Designing a minibinder against bacterial ribosome-binding factor A

Target sequence: MSIRAEKVASTVKRLLAQHITDISREIKAGFATLTSVKMTSDLHLVKCYVSLFGKDTQPGLLLEELERRKHLFKHLIAKEMRLRTIPDFKFYYDDTLDQIDHIKDLINSSKTGNADLFNESSDK

Starting binder sequence: PSPYELAARAIASALENEEFELAIRLYLAATRVMDSRRLLRSFREIAERSDNPYLKWFLEIMEGRVASQ

Structure prediction before any mutation:
């Protein structure tokens, strides 16, 4: 990722972090955090990775709502930055916090057994 | 200050600075090395004296997790 793309990604992460957490609270999807933002070198796409923390979290609900609010995020970025072209946004769920929390239910719902999960998850 | 108070203050500070991922990671790390009920008690004292909505929300999450132990 270029230095320019890194600066855009960092700015997006700062600007969107609180909004994403607040939106997730509003729809009761859980305590959301924006864990990573990656910007393409051509500055046309921003990939946003989000995690959820709390009881009975709803990742699908959050991702759907973030997609519905895409224009809000584009507006926020346009107001803060002087970009030639406002990038498109894609949202992804990041299960890293779930794995750190060692949630057995999430592991058991995957295709792999506990031993296989240890072997496969070490590279993710 | 106790290790519990120090950990609770670190989590609260992260939340106050809107470093939400850091706050969660600090909490998860702390609960692996210290008693979660005592950590909850220390954090509750901070959150109850604050008007910060993220501290109050995080307190609710911590209470739910401790209650399910």
């Amino acid at each position: 990722m270029s230095i320019r793309a890194e600066k855009v990604a960092s700015t997006v992460k700062r600007l969107l972090a609180q909004h994403i957490t607040d939106i997730s609270r509003e729809i009761k999807a859980g305590f959301a955090t924006l864990t990573s933002v990656k910007m393409t070198s051509d500055l046309h796409l921003v990939k946003c990775y989000v995690s959820l923390f709390g009881k009975d979290t709803q990742p699908g609900l959050l991702l759907e709502e973030l997609e519905r609010r895409k224009h809000l995020f584009k507006h926020l970025i346009a107001k803060e930055m002087r970009l030639r072209t406002i990038p498109d946004f894609k949202f992804y769920y990041d299960d890293t916090l779930d794995q750190i929390d060692h949630i057995k239910d999430l592991i058991n719902s995957s295709k792999t057994g506990n031993a296989d999960l240890f072997n496969e998850s070490s590279d993710k | 200050p106790s290790p519990y108070e120090l950990a609770a203050r670190a989590i609260a500070s992260a939340l106050e600075n809107e470093e939400f991922e850091l706050a969660i990671r600090l909490y998860l790390a702390a609960t692996r090395v210290m008693d979660s009920r005592r950590l909850l008690r220390s954090f509750r004292e901070i959150a109850e004296r604050s008007d910060n909505p993220y501290l109050k929300w995080f307190l609710e999450i911590m209470e739910g997790r401790v209650a399910s132990q």

All structures and binding outcomes described here are computed predictions, and none comes from an experiment.

Variant 1. E18K, in a binder loop, gives a better predicted binder than the starting design. Glutamate and lysine both rest against target Q18 and hydrogen-bond to it, so the contacts do not explain the gain. Positive charge may be more welcome near acidic target D22, one helical turn from Q18. This variant becomes the baseline, the best design so far, on which the next replacement is made.

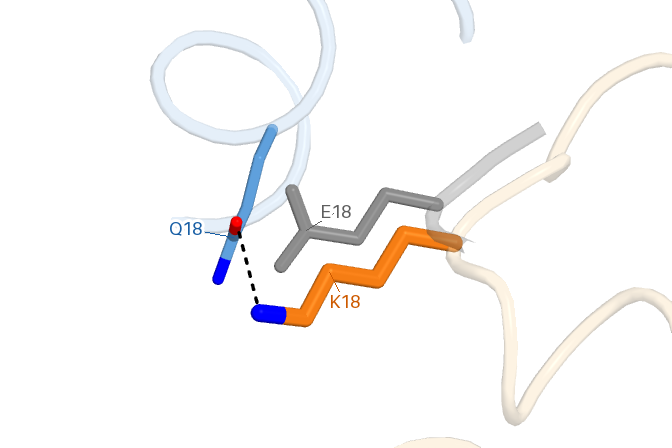
E18K beside target Q18, with the old side chain in gray, the new one in orange and the target in blue. Only one of the repeated predictions is pictured each time, with dashes for its possible hydrogen bonds; a bond that most other predictions lack is treated as absent in the text.

Variant 2. L28M, in binder helix 2, is inferior by the score. Leucine lies against target F53, I100 and D101, whereas methionine keeps only D101 and picks up L97. Both side chains are hydrophobic, but branched leucine probably fills this site better than a flexible, unbranched chain. The baseline stays.

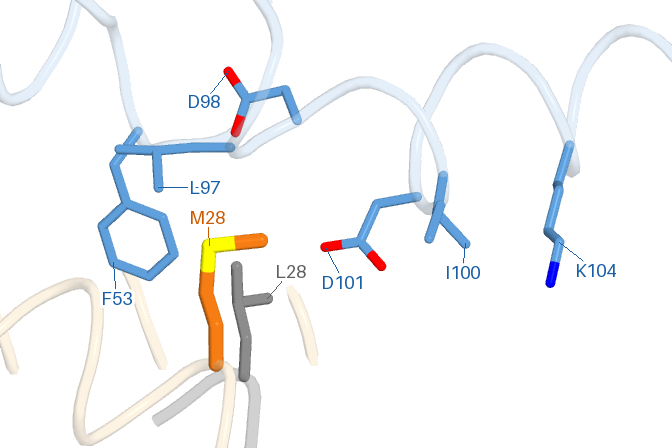
L28M among target F53, L97, I100 and D101.

Variant 3. Combining L28M with W57E and I61G, both in binder helix 4, yields a poorer predicted binder. M28 again misses target F53. Glutamate at 57 keeps target R25 and F31 but gives up the tryptophan's contacts with T21 and G30. Glycine at 61 loses target F31 and only grazes F53. Less hydrophobic cover on these two rings is a plausible cost, though L28M is already unfavorable alone. None is kept.

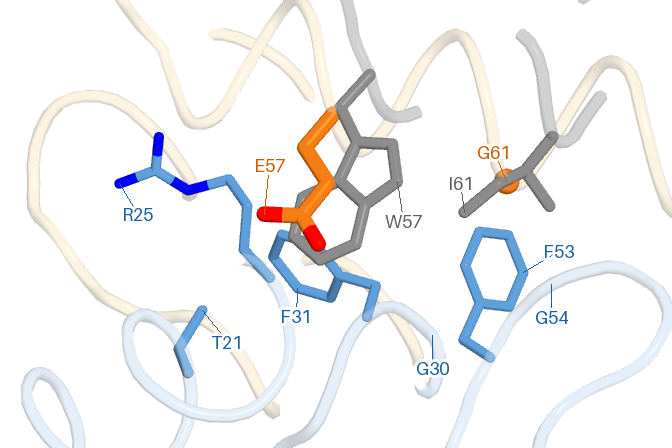
W57E and I61G near target T21, R25, G30, F31 and F53.

Variant 4. I24V in helix 2, together with P53I in helix 4, is superior by the score. Valine keeps target F31 and F53 but no longer reaches T33 or L97, and binder E21 loses its backbone hydrogen bond with target T33. Binder position 53 only brushes target R25, before and after. The gain may come from replacing a proline within a helix, or from binder R65 no longer sitting near the like charge of target K104; neither effect is isolated. Both replacements enter the baseline.

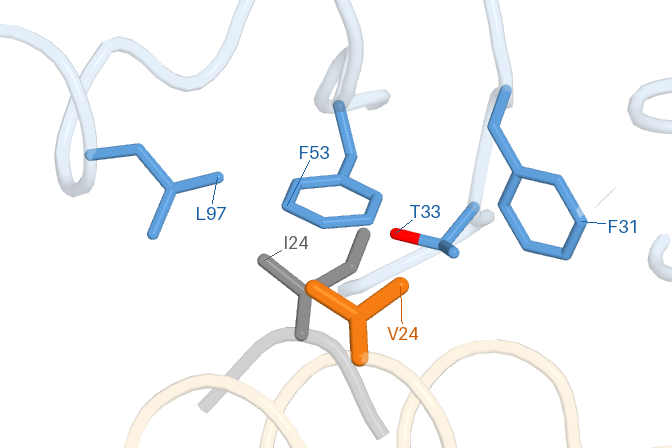
I24V with target F31, T33, F53 and L97.

Variant 5. V24I, W57F and R65K together make a better predicted binder. The restored isoleucine regains target T33 and L97, and the backbone hydrogen bond between binder E21 and target T33 returns. F57 covers target R25, G30 and F31, while binder Y54 takes up the T21 contact that tryptophan made. K65 stays on target F53, adds G54 and forms a salt bridge with D101. Fuller packing and charge pairing may both help. The new baseline carries all three, along with K18 and I53.

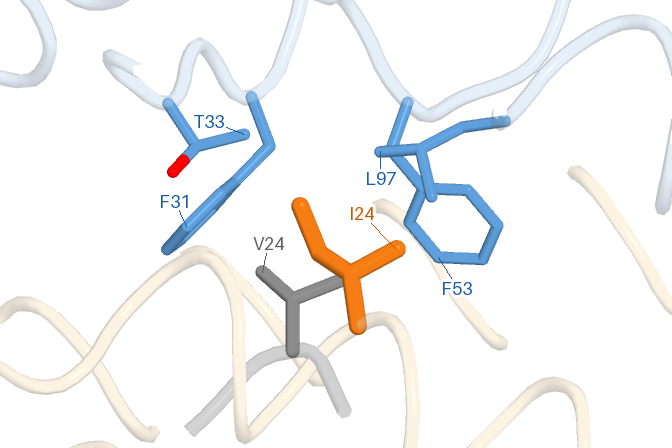
V24I facing target F31, T33, F53 and L97.

Variant 6. With I24E and S68K, the design is far inferior by the score. No reliable bound arrangement emerges, so only the old contacts can guide us. I24 sits among target F31, T33, F53 and L97, and S68 lies against target K55. Burying a carboxylate in a largely nonpolar site is probably costly, and placing lysine beside lysine may add repulsion. The baseline stands.

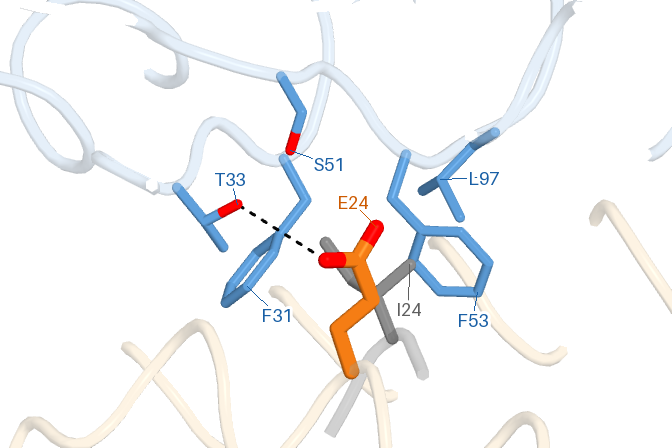
I24E amid target F31, T33, F53 and L97.

Variant 7. The pair F20L and I61L produces a much poorer predicted binder, which cannot be placed on the target with confidence. In the baseline, F20 on helix 2 meets target Q18, T21 and F31, and I61 meets target F31, F53 and G54. Both replacements preserve hydrophobicity, which suggests that shape matters around target F31, at one position or both. They are discarded.

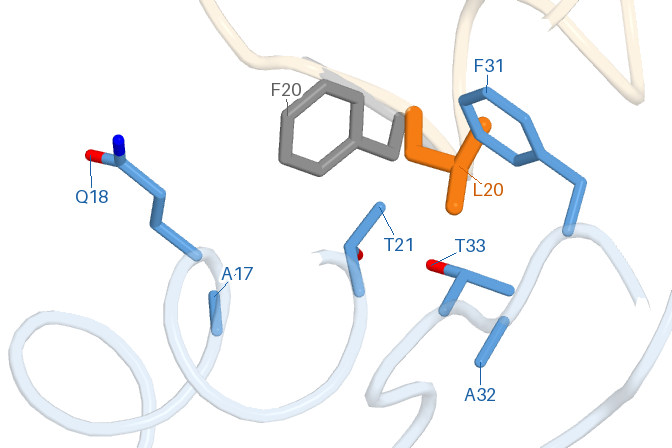
F20L near target Q18, T21 and F31, with the variant laid onto the earlier design's pose.

Variant 8. F57Y with F58W is inferior by the score. Both helix 4 residues keep their partners: target R25, G30 and F31 for position 57, and target F31 and F53 for position 58. Tyrosine even adds a hydrogen bond to the backbone of target G30. The contacts leave the decline unexplained, although the larger side chains may fit less comfortably. Both phenylalanines remain.

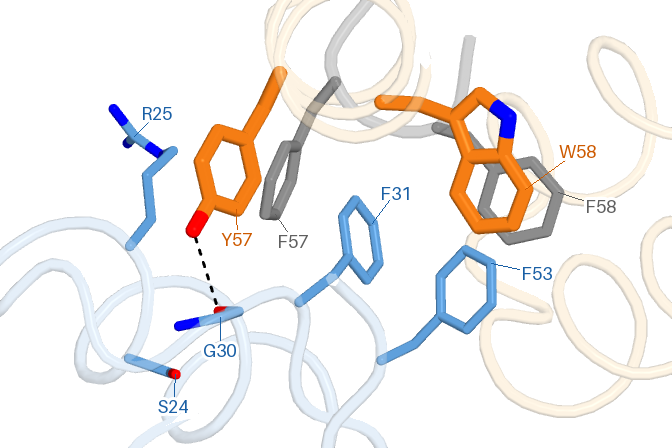
F57Y and F58W against target R25, G30, F31 and F53.

Variant 9. L28F alone gives a poorer predicted binder. The ring retains leucine's contacts with target F53, I100 and D101 and adds L97. Farther along helix 2, however, E21 and I24 both lose target T33, and E21 forms a salt bridge with target K13. Extra bulk at 28 seems to disturb the seating of the helix, so leucine is retained.

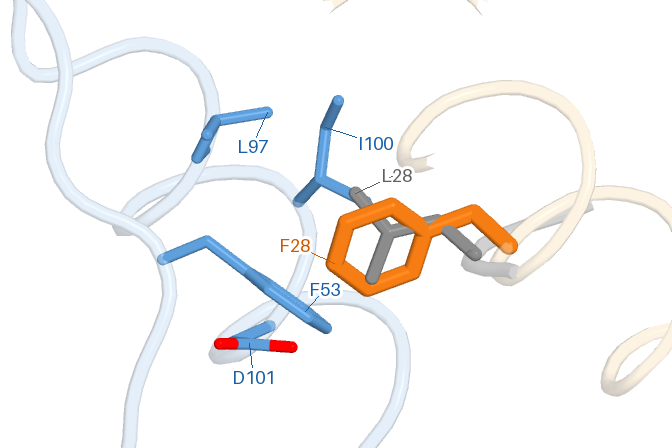
L28F with target F53, L97, I100 and D101.

Variant 10. F58V is far inferior by the score, and the model finds no convincing placement for it. F58 contacts both target F31 and F53, and valine is probably too small to span them. Because this replacement comes alone, it shows directly how much the prediction depends on position 58. The baseline is unchanged.

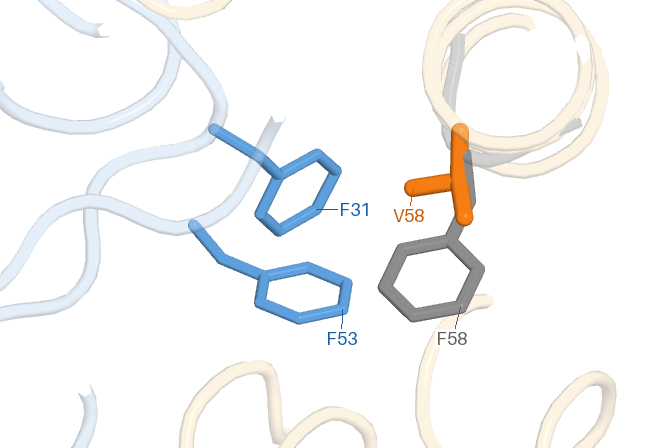
F58V by target F31 and F53, with the variant laid onto the earlier design's pose.

Variant 11. A much poorer predicted binder results from E21F plus I24K. F21 touches target T33, T35 and L97 but lacks the backbone hydrogen bond with T33. K24 loses target F31 and L97 and pairs with D98. The binder shifts, separating its L28 from target I100 and breaking the salt bridge between its K65 and target D101. The new charge pair apparently cannot offset the disruption, and neither replacement is kept.

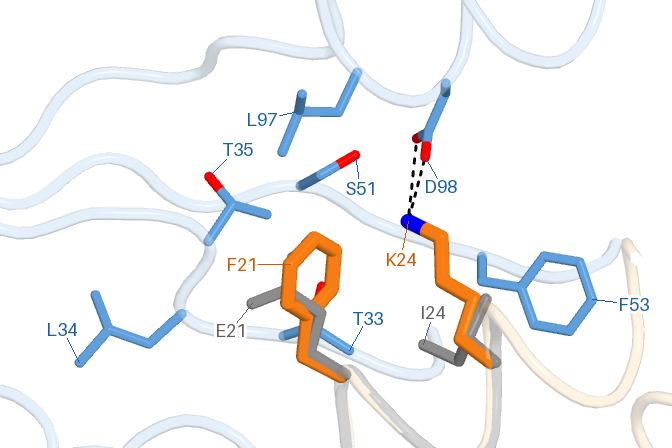
I24K and E21F near target T33, T35, F53, L97 and D98, with the old binder laid onto the new pose.

Variant 12. L15F, I24L and L28V leave the design far inferior by the score. Position 15, in binder helix 1, still contacts target F31. L24 loses target F31, V28 loses target D101, and binder E21 leaves target T33 for a salt bridge with K13. As in variant 7, staying hydrophobic is not enough; branching and size probably govern the fit. The baseline holds.

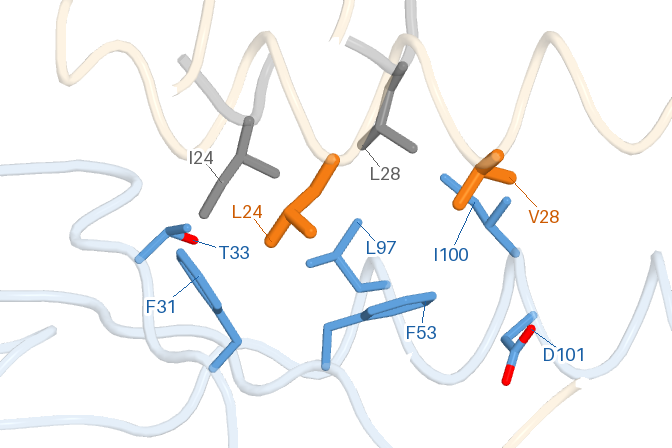
I24L and L28V among target F31, T33, F53, L97, I100 and D101.

Variant 13. E21Q with Y27L is a far poorer predicted binder. Glutamine still touches target T33 but loses the backbone hydrogen bond and the T35 contact. Leucine, like the tyrosine before it, lies on target F53. The binder moves, and its I24, R25 and L28 lose target T33, L97 and F53, respectively. Either the lost charge or the lost ring could unsettle helix 2, and both replacements are dropped.

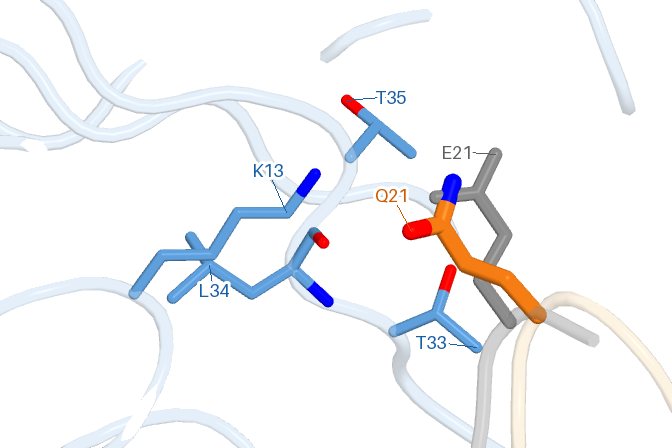
E21Q near target K13, T33 and T35.

Variant 14. The combination of F58R, I61M and Q69H is far inferior by the score, with no dependable model of the complex. In the baseline, F58 and I61 both cover target F31 and F53, while terminal Q69 hardly reaches target K104. Given variant 10, removing the ring at 58 could suffice to explain the result, though the other replacements may contribute. None carries forward.

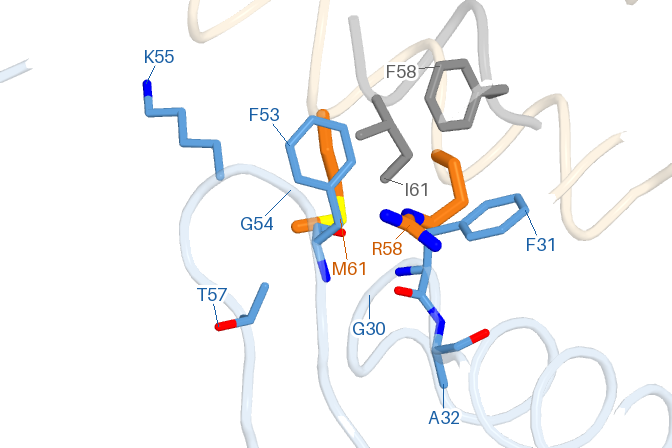
I61M and F58R around target F31, F53 and G54, with the variant laid onto the earlier design's pose.

Variant 15. Together, L15M, E21D and K65A make a much poorer predicted binder. Methionine maintains contact with target F31. Aspartate preserves the charge at 21 and touches target T33, but loses T35 and the backbone hydrogen bond. Alanine makes no lasting contact, forfeiting target F53, G54 and the D101 salt bridge. Shortened reach at 21 and 65 is a likely cause, and the baseline is retained.

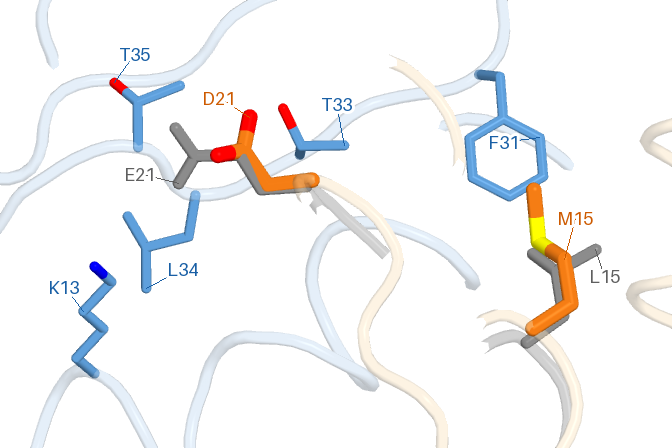
E21D and L15M near target F31, T33 and T35.

Variant 16. K18D is far inferior by the score and yields no trustworthy bound structure. Lysine, like the original glutamate, hydrogen-bonds to target Q18. Since glutamate supports a complex, negative charge alone seems an insufficient explanation; aspartate may also be too short or may alter the binder loop. K18 stays.

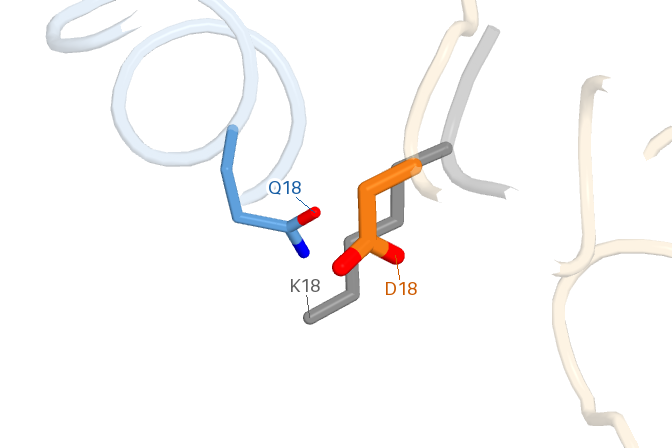
K18D beside target Q18.

Variant 17. L28F paired with Y54M gives a far poorer predicted binder. F28 keeps leucine's partners and adds target K104. M54 lies against target Q18, T21 and D22 and gains F31, but lacks the tyrosine's hydrogen bonds to Q18 and D22. Binder K18 also loses its hydrogen bond to target Q18. L28F alone costs less, so these polar interactions probably matter. Neither replacement is adopted.

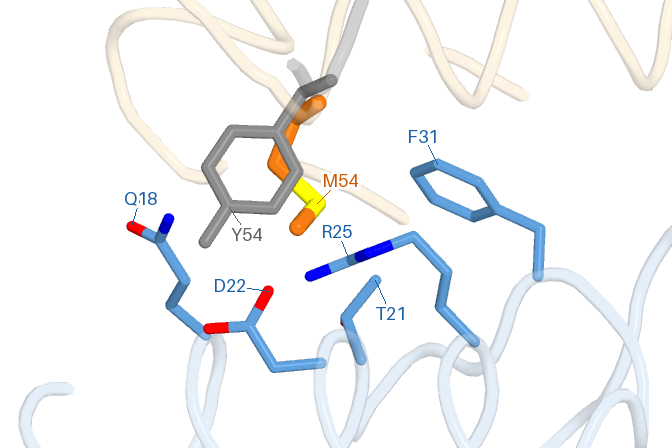
Y54M with target Q18, T21, D22 and F31.

The best design overall is variant 5, which carries E18K, P53I, W57F and R65K. It is a far better predicted binder than the starting design, and its interface is modelled with confidence.

Final binder sequence: PSPYELAARAIASALENKEFELAIRLYLAATRVMDSRRLLRSFREIAERSDNIYLKFFLEIMEGKVASQ

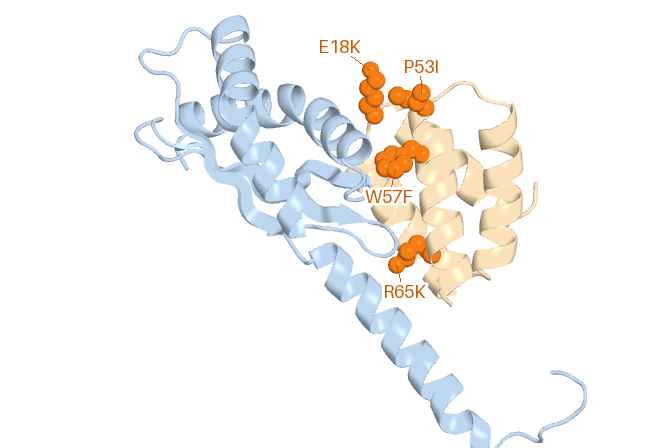
The final complex, with the target in pale blue, the binder in pale orange and side chains that differ from the start as orange spheres.

The predictions favor a closely fitted hydrophobic surface over target F31 and F53, extending to L97 and I100. On the binder, the clearest preferences are phenylalanine at 58 and leucine at 28, each tested by single replacements. Evidence from combined replacements supports a beta-branched hydrophobic residue at 24, isoleucine at 61 and aromatic rings at 20, 27 and 57.

Around this core, the predictions favor polar side chains with enough reach: binder K18 for target Q18, binder Y54 for target Q18 and D22, binder E21 along target T33 and T35, and binder K65 for target D101. Isoleucine at binder position 53 accompanies an improvement despite almost no target contact.

The changes to avoid, by these predictions, are charge at binder position 24, a small or charged residue at 58, extra bulk at 28, aspartate at 18, and loss of the hydrogen-bonding tyrosine at 54. Even conservative hydrophobic replacements call for caution, and an added contact is no assurance of a better predicted binder.